# Recognition of a parasite C-type lectin by an antibody Fv

The surface covered on C-type lectin-1 from Heligmosomoides polygyrus combined a charged helix, aromatic side chains presented on strands, and several polar loops. The binder was an antibody Fv with a heavy chain (HC) and a light chain (LC). All structures and binding outcomes described here were computed, not measured.

Target sequence: MMHGTLTAVVVIVSLLSDLGSGNECWYVFRGHAYKVFENKKVTFDEAEKACKEKYGHLASIHSKEENDFIYGLAKKSLPKVSHDDLCWIGLWKSSKGWTWTDGSSVNYTNWAPGEPNNVQNAEYCTQLYNVDTFKSPMNWNDYDCTRKMSGYVCKI

Starting Fv: VH: QVQLQESGPGLVKPSETLSLTCTVSGFISNYFYVSWIRQPPGKGLEWIGYINTDGDTNFHSPLKSRVTISVDTSKNQFSLKLSSVTAADTAVYYCAKVFFVPDTPERLIGVADYWGQGTLVTVSS VL: DIQMTQSPSSLSASVGDRVTITCRASENIDNALAWYQQKQGKAPKLLLYADGDRFDGVPSRFSGSGSGTDYTLTISSLQPEDFATYFCQHIGRYSLTFGQGTKLEIK

Predicted complex (target, then binder):
């Protein structure tokens, strides 16, 4: 584990070397780095593992400003949209209630109107409405963790 | 309430293919998992495999080479085929709904929360 | 696949007794385990899963414990309706294998 400014530089350089393949950037906001992964077909647990392999977690969100930033990164337009075309964020329902995968406090929520509704007692994971013409953009929805989601957001 | 019902021939000849259908009713969701489980008379339960409504499968390794599981989502029907049967395949066959939940952020666990009544299939010449 | 081994294979007990049934996994399963009750001629019913969570409607006399490879089902005070066969199951995402069962009979 590295200290101070050097730790921040090493993390950023490591993330940028992944960009050497010509695909994607990590973006910095208020001391954290974020990356959106698209065109996947991953369950919640697969997405969390993928973020952990990059030394992060599925994104936690602690303010309107952070939510707006993440939405801005993940936002897309699609001609035909389903809930599987959205993206995972790191909120999941544990035995103690809704919890972030990175262990941070749940001090901010942005559920869409009427959510979480836990359809058929099967919706224990959370997606961001990141398609600007679909349902409730920028808000969150509870969803079945076993669905294969198009995207996910990692945070370091 | 979710209800599951097994159907199919109760008698199959050795070396032929056992074929069963599970019909699921009373369900709101269009995405779920169904497991096939069998129980030889007087013996324990053996998991055969599962499928979800998208057709994704997993099988019990010893049976995998003989098992096909499929789904017709328009009818909520899940099919089991077991090839090259012998007397050892005589059992009560159950279908059950599997409910997966995270117990950690990196792990899903599945429980069979609703079961069909079961149907006896006898393999006899 | 992960193998589940139950003991004892059968057990005789009286109403009011406390009984314990054990289940051993072939490797660490980190509480990815469920218990089922099956009465003669009926489909199994889910009792407990994971870290001892009771399925809806299951009486509090049923409890589960254990860690790693070794797990137990305890019935704290047997009732007449508890005489049945009990199965443990590994409830992993890719493997859902059962133990061979424990038959609980009236003494």

Numbering ran sequentially along each chain and followed no antibody scheme. Binder residues are marked HC or LC, and unmarked residues belong to the target. At each step, a script made several swaps in the parent sequence, the best design up to that point.

## CDR-H1 and the polar loops

Step 1 combined HC Y31Q, HC Y33D and LC Y94G. Versus the parent sequence, the variant was predicted to bind far worse. HC Tyr31 had lain against Asp144, Thr146 and Arg147 and hydrogen-bonded to the backbone of Thr146. HC Tyr33 had also touched Thr146, while LC Tyr94 had grazed Glu46. The variant could not be placed reliably and was dropped. Losing aromatic cover around Thr146 was a plausible cause, though no single swap could be blamed.

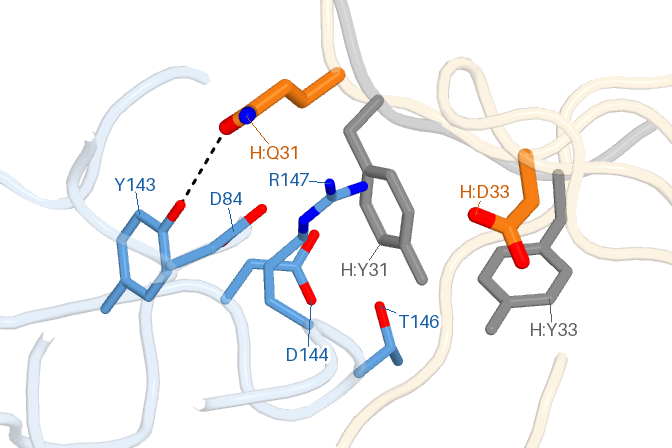
HC Y31Q and Y33D near Asp144, Thr146 and Arg147, with old side chains gray, new ones orange and target residues blue. These views use one predicted model apiece and draw its polar contacts as dashes; the description keeps to bonds found in a majority of the models.

Step 2 introduced HC F27Y and HC S29T. Under these swaps, the modelled interaction was essentially unaffected. Both positions had rested against Gln120, and both new residues kept that contact while adding a backbone hydrogen bond to it. Such bonds may have gained little because an exposed glutamine can bond just as well to water. The parent sequence was retained.

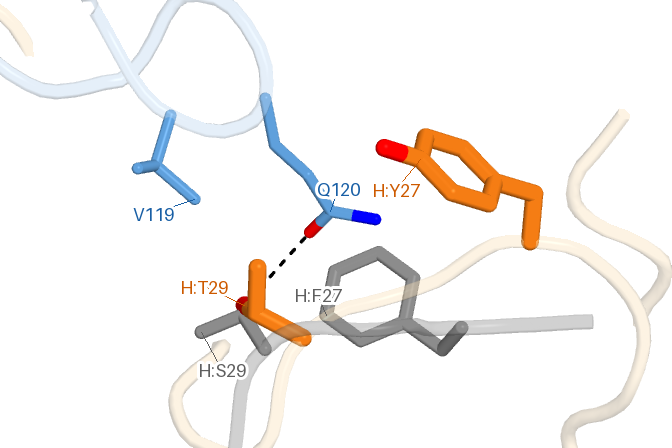
HC F27Y and S29T beside target Val119 and Gln120.

## The CDR3 loops and their neighbours

Step 3 brought together HC V101L, HC D103L, HC E106T and LC R93Y. The predicted effect was unfavorable for binding. HC Leu101 met Tyr124 as the valine had, and HC position 103 still only brushed Trp92. The larger changes lay along the helix. HC Thr106 touched Glu48 and Lys49 but lacked the glutamate's salt bridge to Lys52. LC Arg93 had hydrogen-bonded to Thr43 and paired with Asp45 and Glu46, whereas the tyrosine found no lasting partner. Giving up these interactions with little in return probably contributed, and the swaps were discarded.

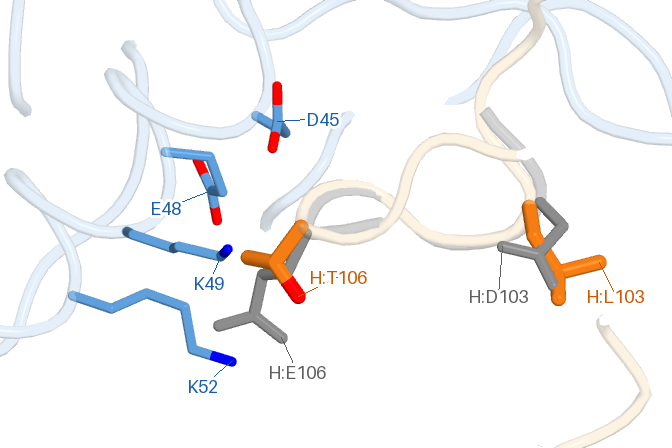
HC E106T and D103L with target Asp45, Glu48, Lys49 and Lys52.

Step 4 made the HC swaps N30Y, Y31F, D56S and V101I. According to the model, they likely diminished binding greatly. Phenylalanine removed the hydroxyl of HC Tyr31, a hydrogen-bond partner of the Thr146 backbone, and serine removed the charge with which HC Asp56 had engaged Lys148. HC Asn30 had made no steady contact, and HC Val101 had leaned on Tyr124. The polar losses offered an explanation, but no dependable complex emerged to confirm it. The parent sequence stood.

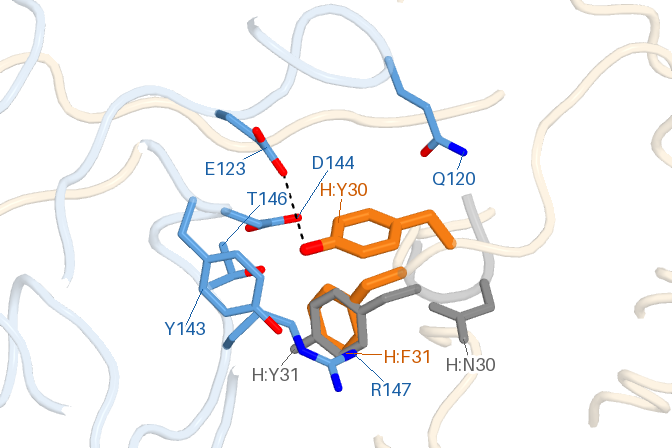
HC Y31F and N30Y near target Gln120, Asp144, Thr146 and Arg147.

Step 5 paired HC F99H with LC R93F. Versus the parent sequence, the pair was predicted to bind better. HC Phe99 had contacted Asn121 and Tyr124, and the smaller, more polar histidine settled against Ala122. LC Phe93 gave up the arginine's bonds to the helix and lay against Thr146, whose methyl group can suit an aromatic face.

Elsewhere, LC Tyr94 gained a hydrogen bond to Glu46, and HC Asp54 formed a salt bridge with Arg147 while approaching the like-charged Asp84. HC Tyr31 stopped packing against Thr146 but remained hydrogen-bonded to it. The benefit may have come from this wider adjustment and could not be assigned to either swap alone. Both entered the parent sequence.

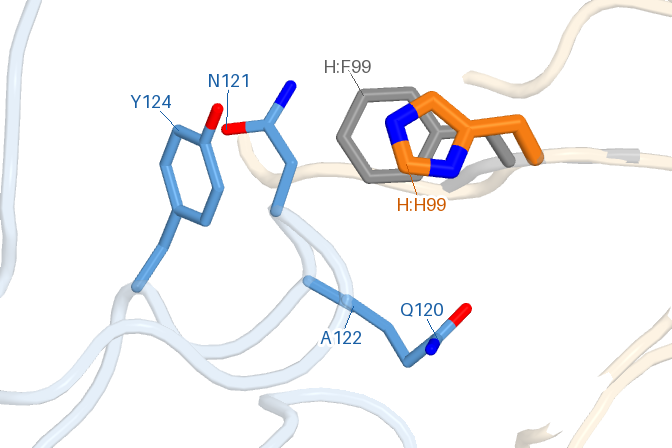
HC F99H among target Gln120, Asn121, Ala122 and Tyr124.

## The helix, the Trp92 patch and Arg147

Step 6 altered CDR-H3 with HC T104P, E106D and L108G. With this variant, interaction was expected to be strongly disfavored. HC Thr104 had only skimmed Trp92, but HC Glu106 had contacted Lys49 and formed a salt bridge with Lys52, despite the nearby Glu48. HC Leu108 had spanned Asp45 and Thr146. No trustworthy binding mode was found. Aspartate may have been too short for the bridge, glycine offered no side chain for packing, and both proline and glycine could have reshaped the loop. None was kept.

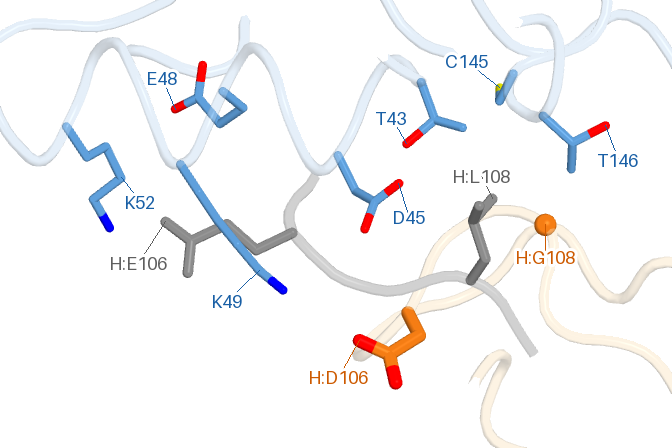
HC E106D and L108G laid onto the parent's pose, with target Asp45, Lys49, Lys52 and Thr146.

Step 7 tested HC Y31K, HC P105L and LC F93K. The computed effect on binding was highly unfavorable. HC Pro105 had sat against Trp92 and Thr101, a natural pairing of a proline ring with an indole. The lysines replaced two aromatic residues that had engaged Thr146, one of them also lying against the positive Arg147. Lost shape complementarity and charge repulsion were both possible causes, but the variant's position remained unresolved. The parent sequence was unchanged.

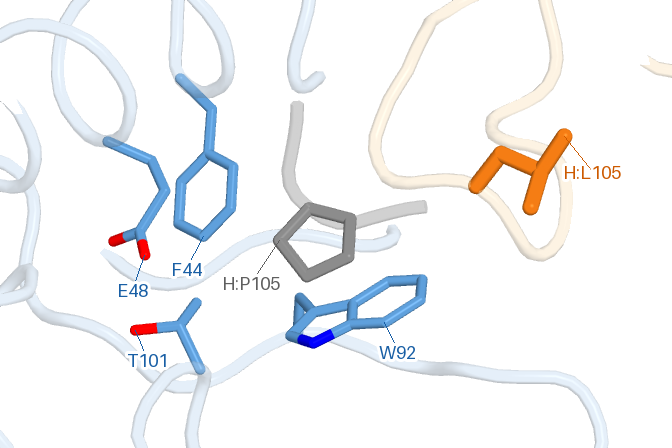
HC P105L laid onto the parent's pose, with target Phe44, Glu48, Trp92 and Thr101.

Step 8 introduced HC D54I and HC T104I. From what the model indicated, these likely weakened binding by a wide margin. Isoleucine at HC position 54, in CDR-H2, removed both the like-charge encounter with Asp84 and the salt bridge to Arg147. Since HC Thr104 had made only glancing contact with Trp92, the lost bridge seemed the likelier cause. However, the swaps were not separated and the new contacts were uncertain. Both were set aside.

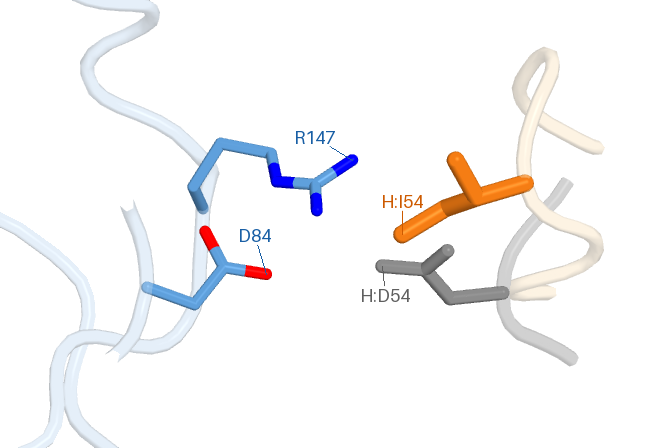
HC D54I near target Asp84 and Arg147.

Step 9 combined HC D54P, HC V101N, HC P105A and LC Y94V. Relative to the parent sequence, predicted binding was much worse. The old residues had supplied, respectively, the Arg147 salt bridge, contact with Tyr124, contact with Trp92 and Thr101, and the Glu46 hydrogen bond. Disturbing so many regions together probably explained why no well-defined complex was obtained. The variant went no further.

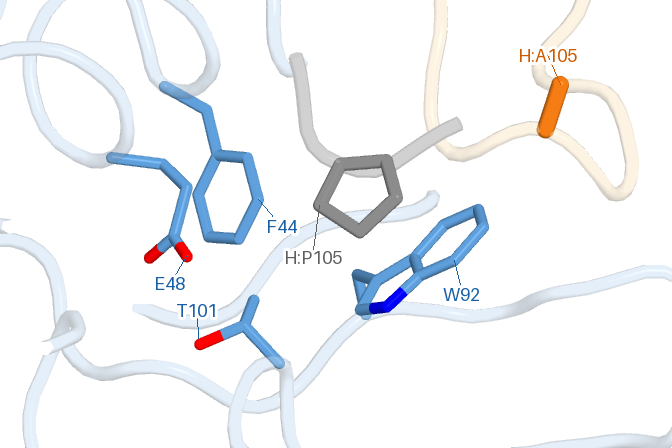
HC P105A superimposed on the parent's pose, beside target Phe44, Glu48, Trp92 and Thr101.

Step 10 comprised HC S29K, F100A, D103Y and P105L. Under these swaps, the modelled interaction was heavily disfavored. HC Ser29 had touched Gln120, HC Phe100 had covered Thr146, and HC Asp103 had lain at the edge of Trp92. The variant could not be positioned with confidence and was rejected. Both larger and smaller replacements for HC Pro105 had now accompanied steep declines, suggesting that its rigidity or its fit against Trp92 mattered, although it was never changed alone.

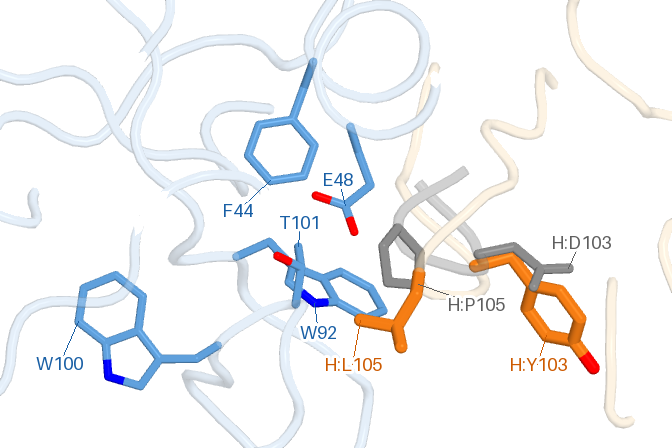
HC P105L and D103Y with target Phe44, Trp92, Trp100 and Thr101.

## Around Thr146 and Tyr124

Step 11 joined HC Y33F, HC R107S and LC S95N. The predicted effect was favorable for binding. HC Phe33 kept the ring against Thr146 but lost the tyrosine's hydrogen bond, which therefore appeared dispensable. HC position 107 grazed Asp45 before and after, and LC position 95 had no stable contact in either form. These contacts did not explain the gain. All three swaps passed into the parent sequence.

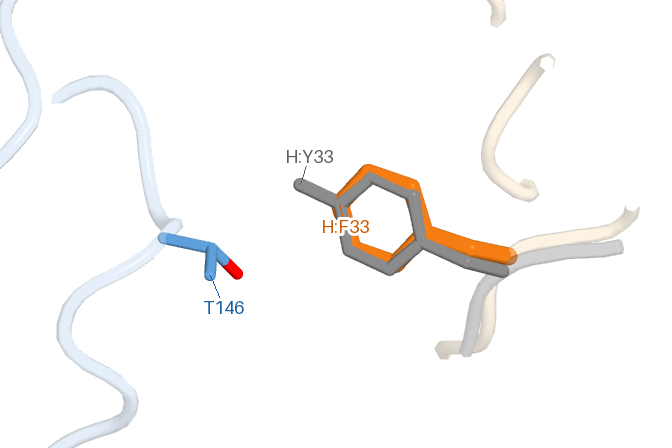
HC Y33F beside target Thr146.

Step 12 made HC F33W, F100L and P102R. By the model's account, they likely reduced binding severely. Both phenylalanines had pressed against Thr146, and HC Pro102 had nestled among Trp92, Tyr124 and Cys145. A long, charged arginine probably suited that largely nonpolar site poorly, and the other swaps may have spoiled the fit around Thr146. No reliable geometry was available to distinguish these causes, and the parent sequence remained.

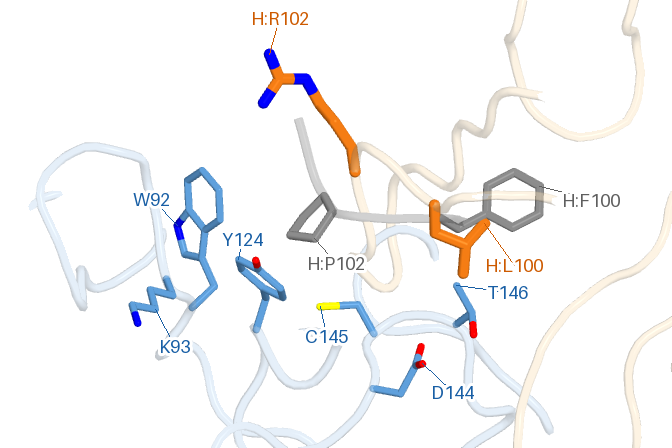
HC P102R and F100L laid onto the parent's pose, with target Trp92, Tyr124, Cys145 and Thr146.

Step 13 paired HC F32Y with HC V101L. Versus the parent sequence, the variant was predicted to bind about equally well. HC position 32 made no persistent contact with either ring, and leucine took over the valine's place against Tyr124, suggesting room for either aliphatic side chain. HC Asp56 also came to rest against Lys148. The variant was not adopted.

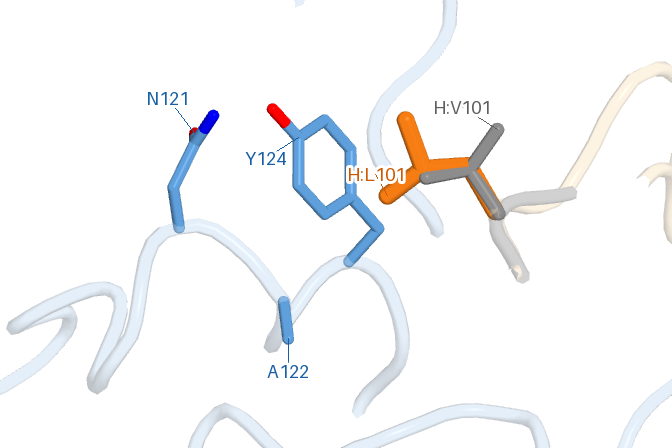
HC V101L near target Asn121, Ala122 and Tyr124.

Step 14 repeated HC F32Y and HC V101L, adding HC N58K and LC L96R. With this set, interaction was predicted to be favored. HC Leu101 again lay against Tyr124, and the other three positions had no steady target contact before or after. Comparison with step 13 pointed to one or both of the new basic residues, at least in this background. Longer-range attraction to the target's acidic groups was conceivable, but direct contacts gave no explanation. All four swaps were kept.

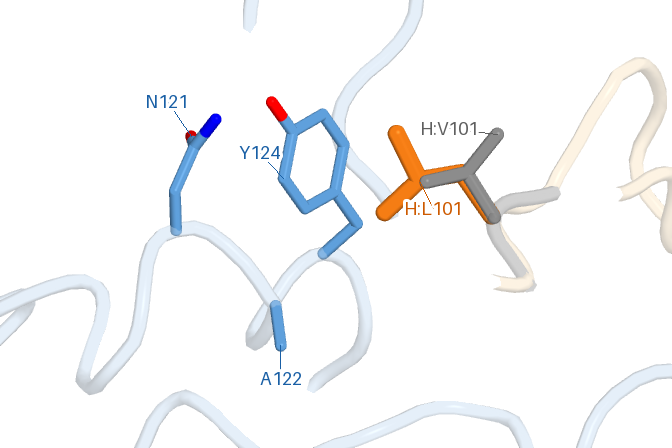
HC V101L with target Asn121, Ala122 and Tyr124.

## The interface as a whole

The design from step 14 was the best overall, with a confidently modelled interface and far better predicted binding than the starting Fv. It carried HC F32Y, Y33F, N58K, F99H, V101L and R107S, together with LC R93F, S95N and L96R.

Final Fv: VH: QVQLQESGPGLVKPSETLSLTCTVSGFISNYYFVSWIRQPPGKGLEWIGYINTDGDTKFHSPLKSRVTISVDTSKNQFSLKLSSVTAADTAVYYCAKVHFLPDTPESLIGVADYWGQGTLVTVSS VL: DIQMTQSPSSLSASVGDRVTITCRASENIDNALAWYQQKQGKAPKLLLYADGDRFDGVPSRFSGSGSGTDYTLTISSLQPEDFATYFCQHIGFYNRTFGQGTKLEIK

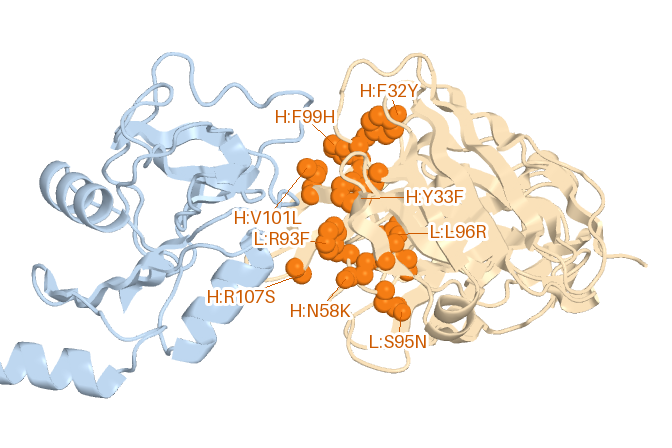
The whole final complex, with the target pale blue, the binder pale orange and side chains that differ from the start as orange spheres.

The predictions favored an aromatic and aliphatic enclosure for Thr146, built from HC Phe33, HC Phe100, HC Leu108 and LC Phe93, with HC Tyr31 supplying hydrogen bonds. On the Trp92 and Tyr124 surface, they favored compact prolines at HC positions 102 and 105 and accepted valine or leucine at HC position 101.

Polar partners surrounded this core. The acidic HC Asp54 and HC Glu106 paired with Arg147 and Lys52, HC His99 hydrogen-bonded to the Asn121 backbone, and LC Tyr94 did so to Asp45 and Glu46. The edge at Gln120 tolerated conservative swaps.

Because swaps always came in groups, the needs of individual positions remained inferences. Taken together, the predictions favored keeping the rings and these two salt bridges, and avoiding charged or small replacements for the aromatics around Thr146, removal of the CDR-H3 prolines, and shortening or neutralizing of the acids that reached Lys52 and Arg147.